Target, a methyltransferase small domain-containing protein from an Erysipelotrichaceae bacterium (possibly one domain of it): MAKTAIELKISGQILDMGCGYGLVGLLVKKCDPSVLIDGIDVNIKAVECANASAQRLELEANYTVKDAREDLGKQYDCILLNPPIRTGKETIFELYRNAYKHLNPQGSLIIVIRRQQGAASSFKELQTIFPLVSRIKLHKGYEIIQSNKD

Starting binder, a 75-residue minibinder: DEEEEFRREFLEFIEEELEFFAIIIRAFKKKNPEEFLEGFEKVLEAIFVAAGMAEDEDYFDKIIEAADKALKENQ

The two are predicted to dock like this:
């Protein structure tokens, strides 16, 4: 193979897990208006800003204050996760398992993680949870890891 | 001082989210690059306004330049 490329599947009902101020979810919605965006974060001000931004942009997206380790109450086709730098490994692994639980069949968890933040251990942990896990190494020590549910 | 701490935390968060930008570019790279950057600028502007950061033009411009560079690198 002259090139190996992993196709990132960002479609359908999408959860921006740890959405912060809504940058990722709103941009995805701007790129593909057919998706449905939910976002969750524990930061109340960030969630308020995300909802205000969605309204200003006239984009349909639903942001709520919620701990991503809790029952999410719905199933998603794609979950996007950028674990905060300060999040411990055990908490990050809880997020992976909770994401798996809330994915539809053939759904995907897509994360961005630093090598210093334990990208290798995350890759290994995700392989214990998901049947198909792929990784893309980025500049500056970041990796994209896509985990697919059957 | 609370305002300055919020500003710093906000900017740090936005910088961390820029790495997710590479994911979005890779997923939607068949889109018109100029249209993509314009959409990013509008989303970022709405966030800056909602967060009370609209007067921080220098940092806003730096983020737009970084996004433009990332877009060219991932084409």
């Amino acid at each position: 193979m002259a090139k190996t490329a992993i196709e990132l599947k960002i479609s359908g009902q999408i959860l921006d897990m740890g959405c912060g101020y809504g940058l990722v979810g709103l941009l995805v919605k701007k790129c593909d208006p057919s998706v449905l965006i939910d976002g969750i974060d524990v930061n109340i001000k960030a969630v308020e800003c995300a909802n205000a931004s969605a309204q200003r942009l006239e984009l349909e997206a639903n942001y709520t204050v919620k701990d991503a380790r809790e029952d999410l109450g719905k199933q998603y086709d794609c979950i996007l996760l950028n674990p905060p730098i300060r999040t411990g490994k055990e908490t990050i692994f809880e997020l992976y398992r909770n994401a798996y639980k809330h994915l539809n069949p053939q759904g995907s968890l897509i994360i961005v993680i630093r090598r210093q933040q334990g990208a290798a251990s995350s890759f290994k942990e995700l392989q214990t949870i998901f049947p198909l896990v792929s990784r893309i190494k980025l500049h500056k020590g970041y990796e994209i890891i896509q985990s697919n549910k059957d | 001082d609370e305002e300055e701490e919020f500003r710093r935390e906000f900017l740090e968060f936005i910088e961390e989210e820029l790495e997710f930008f590479a994911i979005i570019i890779r997923a939607f790279k068949k889109k018109n690059p100029e249209e993509f950057l314009e959409g990013f600028e509008k989303v970022l502007e709405a966030i800056f306004v909602a967060a009370g950061m609209a007067e921080d033009e220098d940092y806003f411009d730096k983020i737009i330049e970084a996004a433009d560079k990332a877009l060219k690198e991932n084409q």

The site included a hydrophobic target helix carrying L23, V24 and L27, the loop before it with Y21, a strand surface around V112 and I144, and a helix bearing C49, S53 and R56. The binder met it mainly with helices 1 and 2 and their connecting loop. All structures and binding effects here were computed, and none was measured in a laboratory. Substitutions always refer to the binder.

The first design, R26→M/V43→F, sharply decreased predicted affinity. In the starting binder, loop residue R26 had rested on target I136, and V43 of helix 2 on target L26 and L57. The variant could not be placed reliably, so no new contacts could be read, though phenylalanine may have been too bulky for the valine's space.

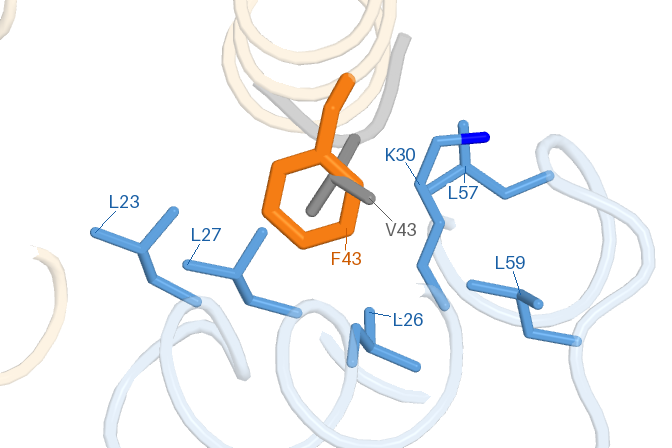
V43→F near target L26, L27 and L57, with the old side chain gray, the new one orange and target residues blue. Throughout, dashed lines are the polar contacts of just the one model drawn; some don't hold up in repeat predictions, and the text doesn't count them.

I23→M/A50→G left predicted affinity essentially unchanged. In helix 1, methionine kept the isoleucine's contacts with target V112 and I144 and exchanged L8 and I110 for I10 and L80, while glycine in helix 2 nearly lost target C49. The starting binder remained the parent sequence.

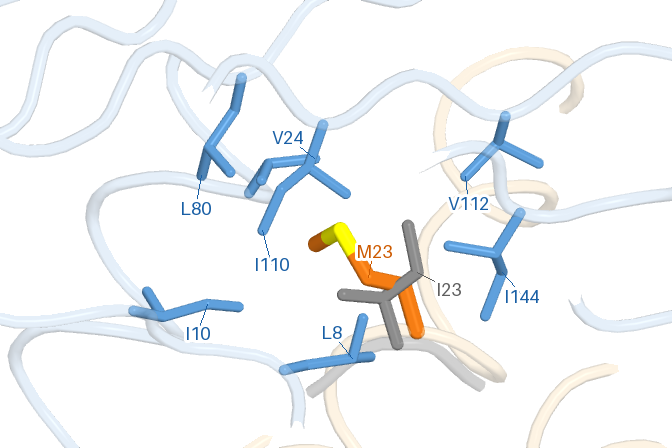
I23→M among target I10, L80, V112 and I144.

With K42→E/A50→S, both in helix 2, the modelled interaction got stronger. K42 had only grazed target L57, whereas glutamate formed a salt bridge with target K30. Serine kept the alanine's packing on target C49 and added hydrogen bonds to S53, including its backbone. Either polar gain could have been responsible, and this became the parent sequence.

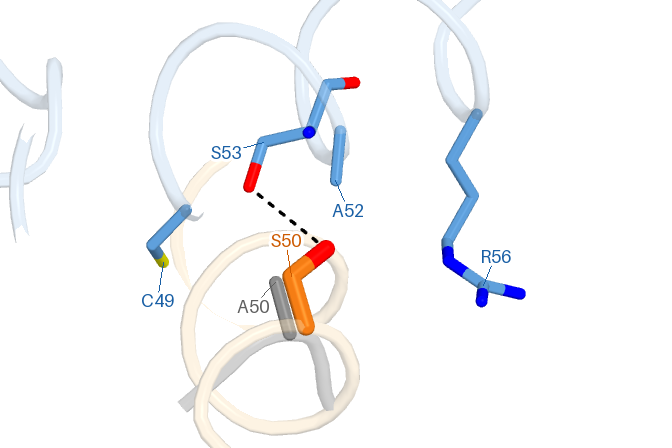
A50→S beside target C49 and S53.

F13→L/I23→R/A27→Y increased predicted affinity and was carried forward. In helix 1, leucine kept target Y21 but gave up G20. Arginine retained target V112 and reached L138 and Y142, plausibly using its long aliphatic stem. In the loop, alanine had touched target I10, while tyrosine spread over L8, I136 and I144, a nonpolar surface suited to a ring. Binder E17 also gained a hydrogen bond to the backbone of target Y21.

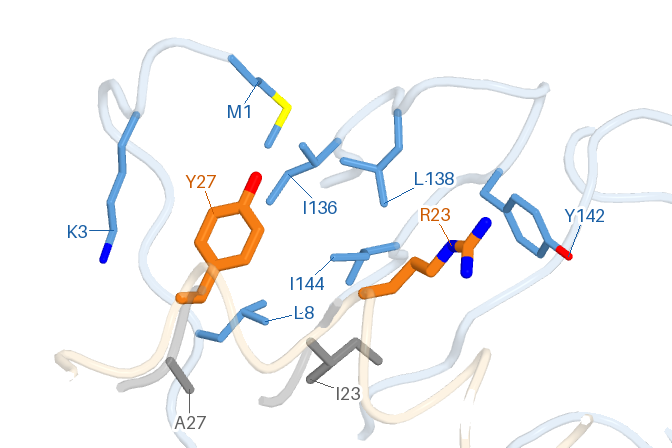
I23→R/A27→Y with target L8, I136, L138, Y142 and I144.

F28→R/I47→E was expected to hurt binding. Loop residue F28 had covered target I10 and V28, but arginine scarcely reached I10. In helix 2, glutamate replaced packing on target L23 with a Y21 contact and hydrogen bonds to S53 and the L23 backbone. These apparently did not repay the loss of hydrophobic contact.

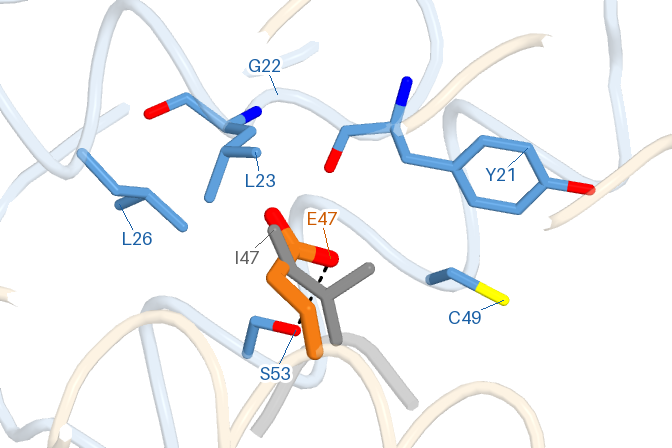
I47→E near target Y21, L23 and S53.

For F6→L/E16→D/E17→K/S50→I, the modelled interaction got much weaker, and no dependable binding arrangement emerged. F6 had lain against target K45, E16 had brushed N82, E17 had hydrogen-bonded to the target backbone from Y21 to L23, and S50 to S53. Reversing the charge at 17 or replacing the small serine with a branched side chain were possible causes.

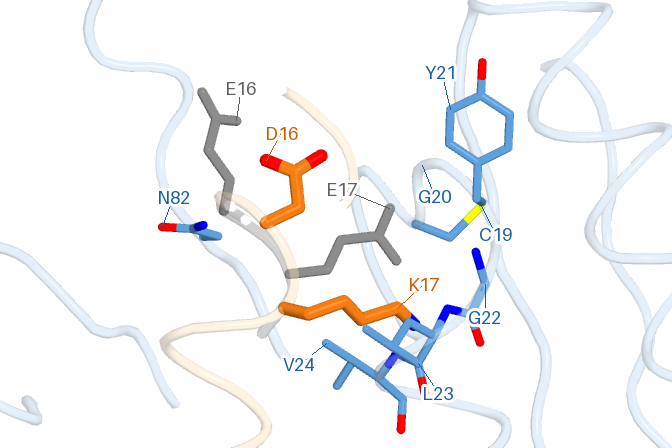
E17→K/E16→D, laid onto the parent's pose, near target Y21, G22, L23 and N82.

E16→H/E17→V/L18→M/Y27→W was far inferior by the score. Histidine gained packing on target N82, V112 and Y142, but valine kept only the L23 contact of E17, and methionine lost the leucine's hold on that same target residue. Tryptophan left target I136 and I144 for I6 and E7, still touching L8. Binder L13 and I14 also lost target Y21, so the damage could not be traced to one substitution.

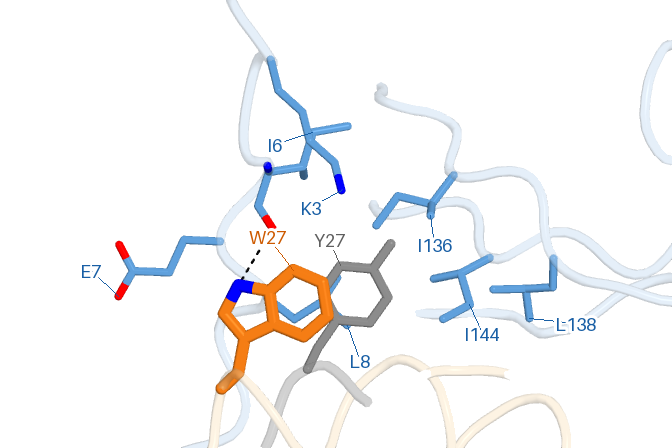
Y27→W near target I6, E7, L8 and I136.

Predicted affinity increased with L13→T/E17→S/I24→L/G39→E, which became the parent sequence. Threonine stayed on target Y21, and binder E9 gained packing and a hydrogen bond there. Serine touched only target L23, so the backbone hydrogen bonds of E17 were evidently dispensable in this setting. At the end of helix 1, position 24 shifted from target L8 and I10 to V112 and I144. In helix 2, glutamate packed against target K30, a complementary charge that glycine had hardly reached.

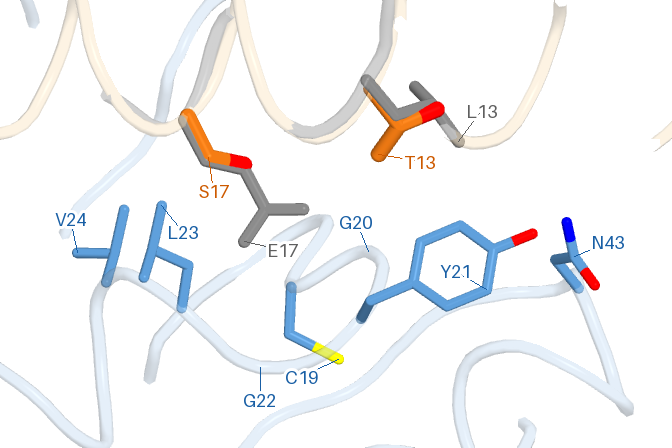
E17→S/L13→T beside target G20, Y21 and L23.

E16→R/E65→K made no appreciable difference to predicted affinity and was not kept. Arginine preserved the backbone hydrogen bond with target N82 and added packing on P84 and I85, while position 65 in helix 3 stayed off the interface. Salt bridges from binder E12 and E73 to target R86 and K140 disappeared, suggesting that they were minor or that the new packing offset them.

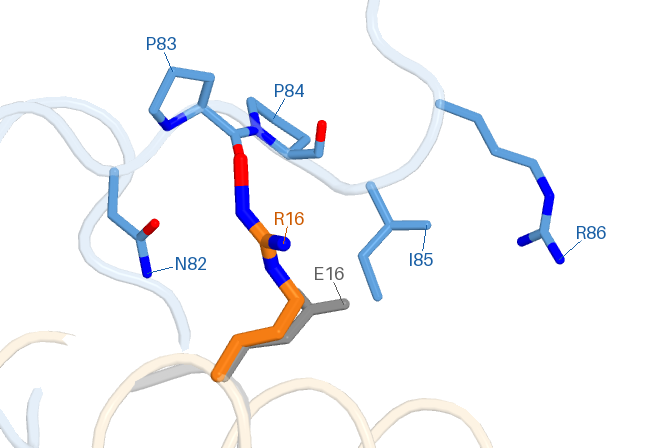
E16→R near target N82, P84, I85 and R86.

F10→W/A46→E/I47→N was expected to hurt binding greatly. In helix 1, tryptophan touched target Y21 as phenylalanine had. In helix 2, glutamate gained a salt bridge with target R56 but lost the alanine's packing and backbone hydrogen bond with S53. Asparagine kept target L23 and traded packing on Y21 and C49 for hydrogen bonds to the Y21 backbone and S53. Polar contacts again seemed a poor replacement for a close nonpolar fit.

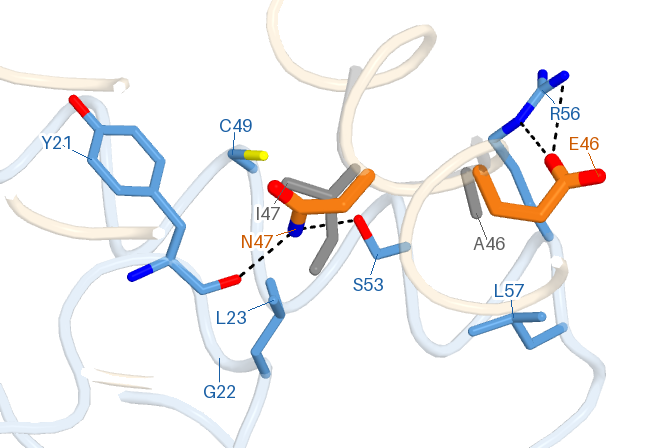
I47→N/A46→E with target Y21, C49, S53 and R56.

The modelled interaction got weaker with Y27→A/I47→V/V49→A. Alanine at 27 gave up target L8 and I136 for I10. Valine, one carbon shorter than isoleucine, lost target L23 and only skimmed Y21 and C49. Position 49 in helix 2 still met target R56, making the other two truncations the likelier causes.

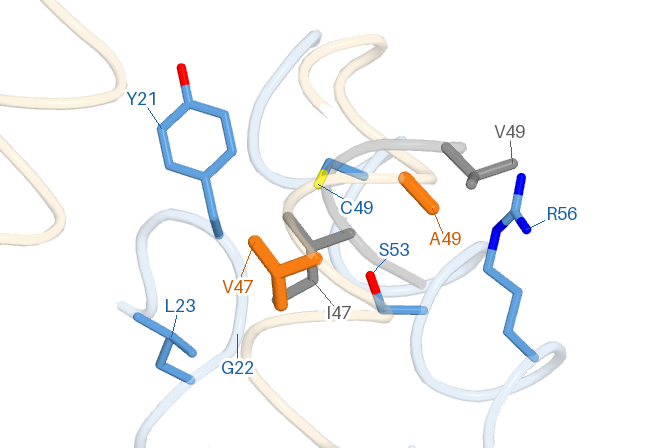
I47→V/V49→A near target Y21, L23, C49 and R56.

F20→L/F40→N/I47→V/V49→I also decreased predicted affinity. F20 of helix 1 had nestled among target V24, L80, L81, N82, I111 and V112, of which leucine reached only V24 and V112. In helix 2, asparagine left the phenylalanine's partner, target L27, for K30. V47 again sat loosely, and I49 kept target R56. Reduced hydrophobic burial probably explained the loss.

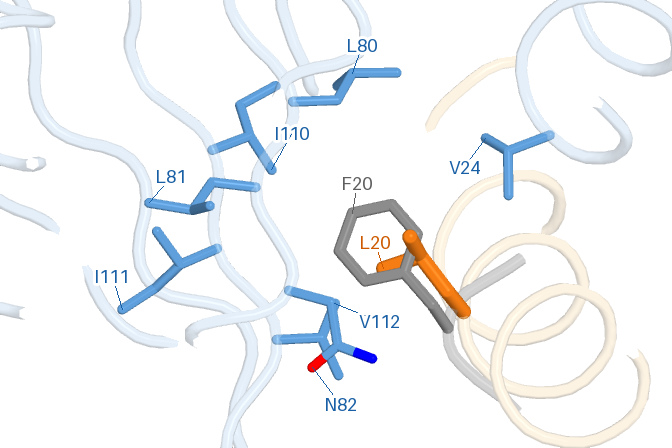
F20→L among target V24, L80, N82 and V112.

R23→M/I47→V was inferior by the score. Methionine kept target V112 but exchanged L138 and Y142 for L8, I10 and I144, and valine made only marginal contacts. Although methionine was not short of nonpolar partners, the arginine's reach or the isoleucine's fit apparently mattered more.

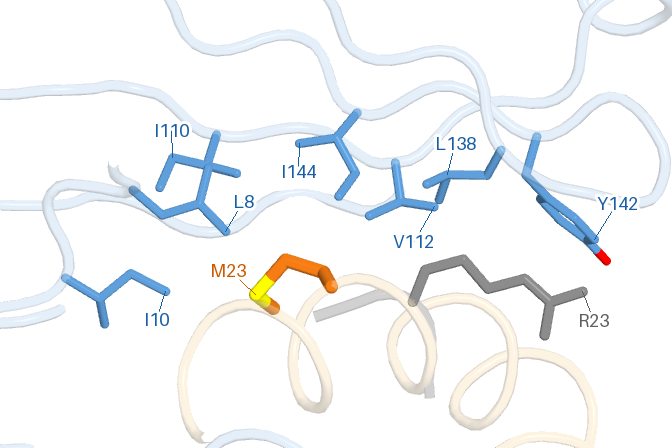
R23→M with target L8, V112, L138, Y142 and I144.

Under L24→Y/Y27→M/V43→F/S50→I, predicted affinity decreased steeply and the binder's placement became uncertain. L24 had packed on target V112 and I144, Y27 on L8 and I136, and V43 among L26, L27, K30 and L57, while S50 had hydrogen-bonded to S53. V43→F and S50→I had each appeared in an earlier design with no reliable pose, hinting at crowding along helix 2.

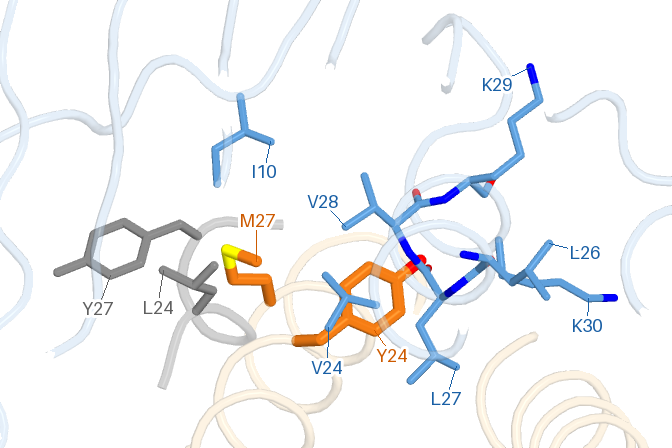
L24→Y/Y27→M, laid onto the parent's pose, near target I10, V24, L27 and V28.

T13→Y/E42→L weakened the modelled interaction. Tyrosine added target G20 to the threonine's Y21 contact, but binder E9 lost its hydrogen bonds to target Y21 and N43, perhaps displaced by the ring. Leucine could not form the salt bridge to target K30 and only brushed L57.

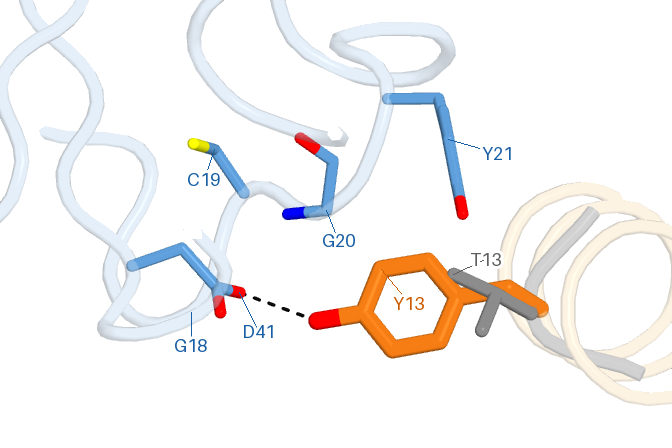
T13→Y beside target G20 and Y21.

E42→N/I47→Y was expected to hurt binding. Neutral asparagine likewise lost the salt bridge to target K30. Tyrosine extended the isoleucine's packing to target L26 and S53 and hydrogen-bonded to the backbone from Y21 to L23. However, binder V43 lost target L26 and A46 lost S53, as though the ring had pushed helix 2 away.

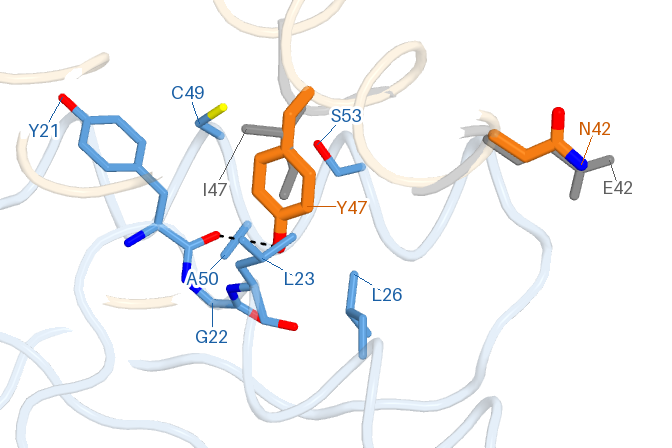
I47→Y/E42→N with target Y21, L23, L26 and S53.

E9→D/R23→M/I47→V lowered predicted affinity. Aspartate in helix 1 was apparently too short to keep the glutamate's hydrogen bonds to target Y21 and N43. M23 again left target L138 and Y142, and V47 again packed loosely. That pair had already been inferior by the score, so the cost of E9→D itself remained unclear.

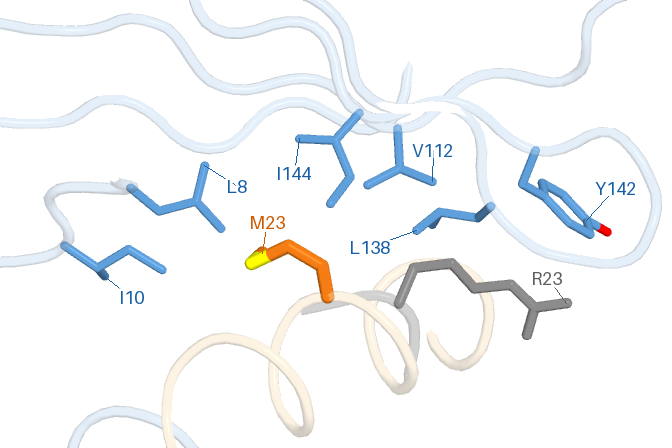
R23→M near target I10, V112, L138 and Y142.

With F21→L/R23→F/E41→K/I47→V, the modelled interaction got weaker. In helix 1, L21 kept target L27 but moved from V28 and C31 to L23 and V24. F23 kept target L138 and swapped V112 and Y142 for L8, I136 and I144, possibly competing with binder L24 and Y27, which lost I144 and I136 respectively. Position 41 in helix 2 made no lasting contact either way, and V47 remained loose.

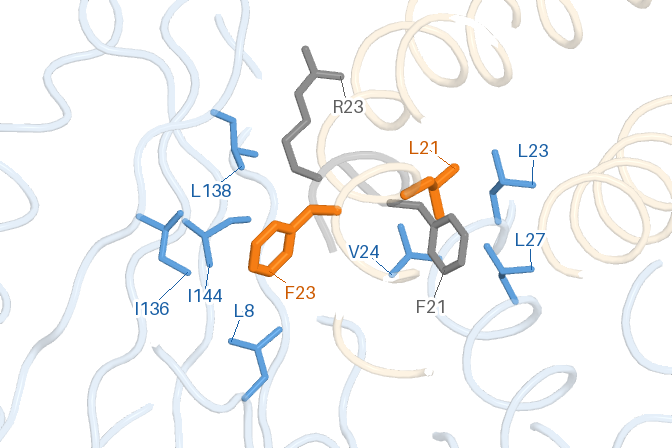
R23→F/F21→L with target L8, V24, L27, I136 and I144.

The best design overall carried F13→T/E17→S/I23→R/I24→L/A27→Y/G39→E/K42→E/A50→S. It was far superior to the starting binder by the score, and its interface was predicted with confidence.

Final binder: DEEEEFRREFLETIEESLEFFARLIRYFKKKNPEEFLEEFEEVLEAIFVSAGMAEDEDYFDKIIEAADKALKENQ

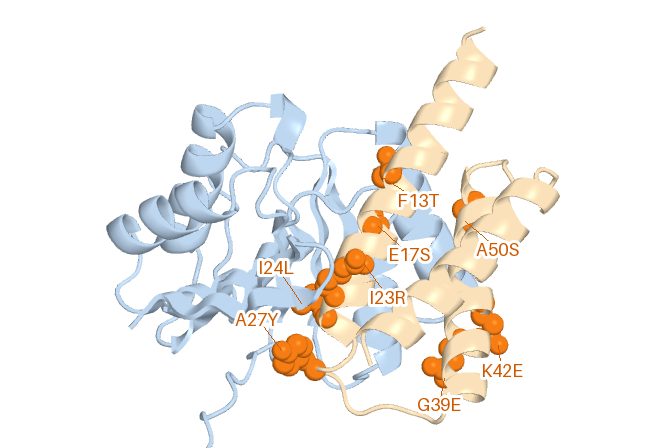
The final complex, with the target pale blue, the binder pale orange and side chains that differ from the start shown as orange spheres.

The predictions favored a hydrophobic core with closely matched side-chain sizes, although no substitution was tested alone. Aromatic binder residues carried much of it: F20 between target V24 and V112, F21, F28 and F40 along the target helix from L27 to C31, and Y27 on target L8 and I136. Binder L24 covered target V112 and I144, with the long R23 reaching L138 and Y142. Helix 2 was best served by compact V43 and A46, and by isoleucine at 47 against target Y21, L23 and C49.

Around this core, the predictions favored glutamate at binder position 42 for target K30, serine at 50 for target S53, and glutamate at 9 with a modest side chain at 13 for target Y21. They disfavored designs with bulky residues at 43 or 50, smaller or polar replacements for the core aromatics, no negative charge at 42, or valine, glutamate, asparagine or tyrosine at 47, even when these brought new hydrogen bonds.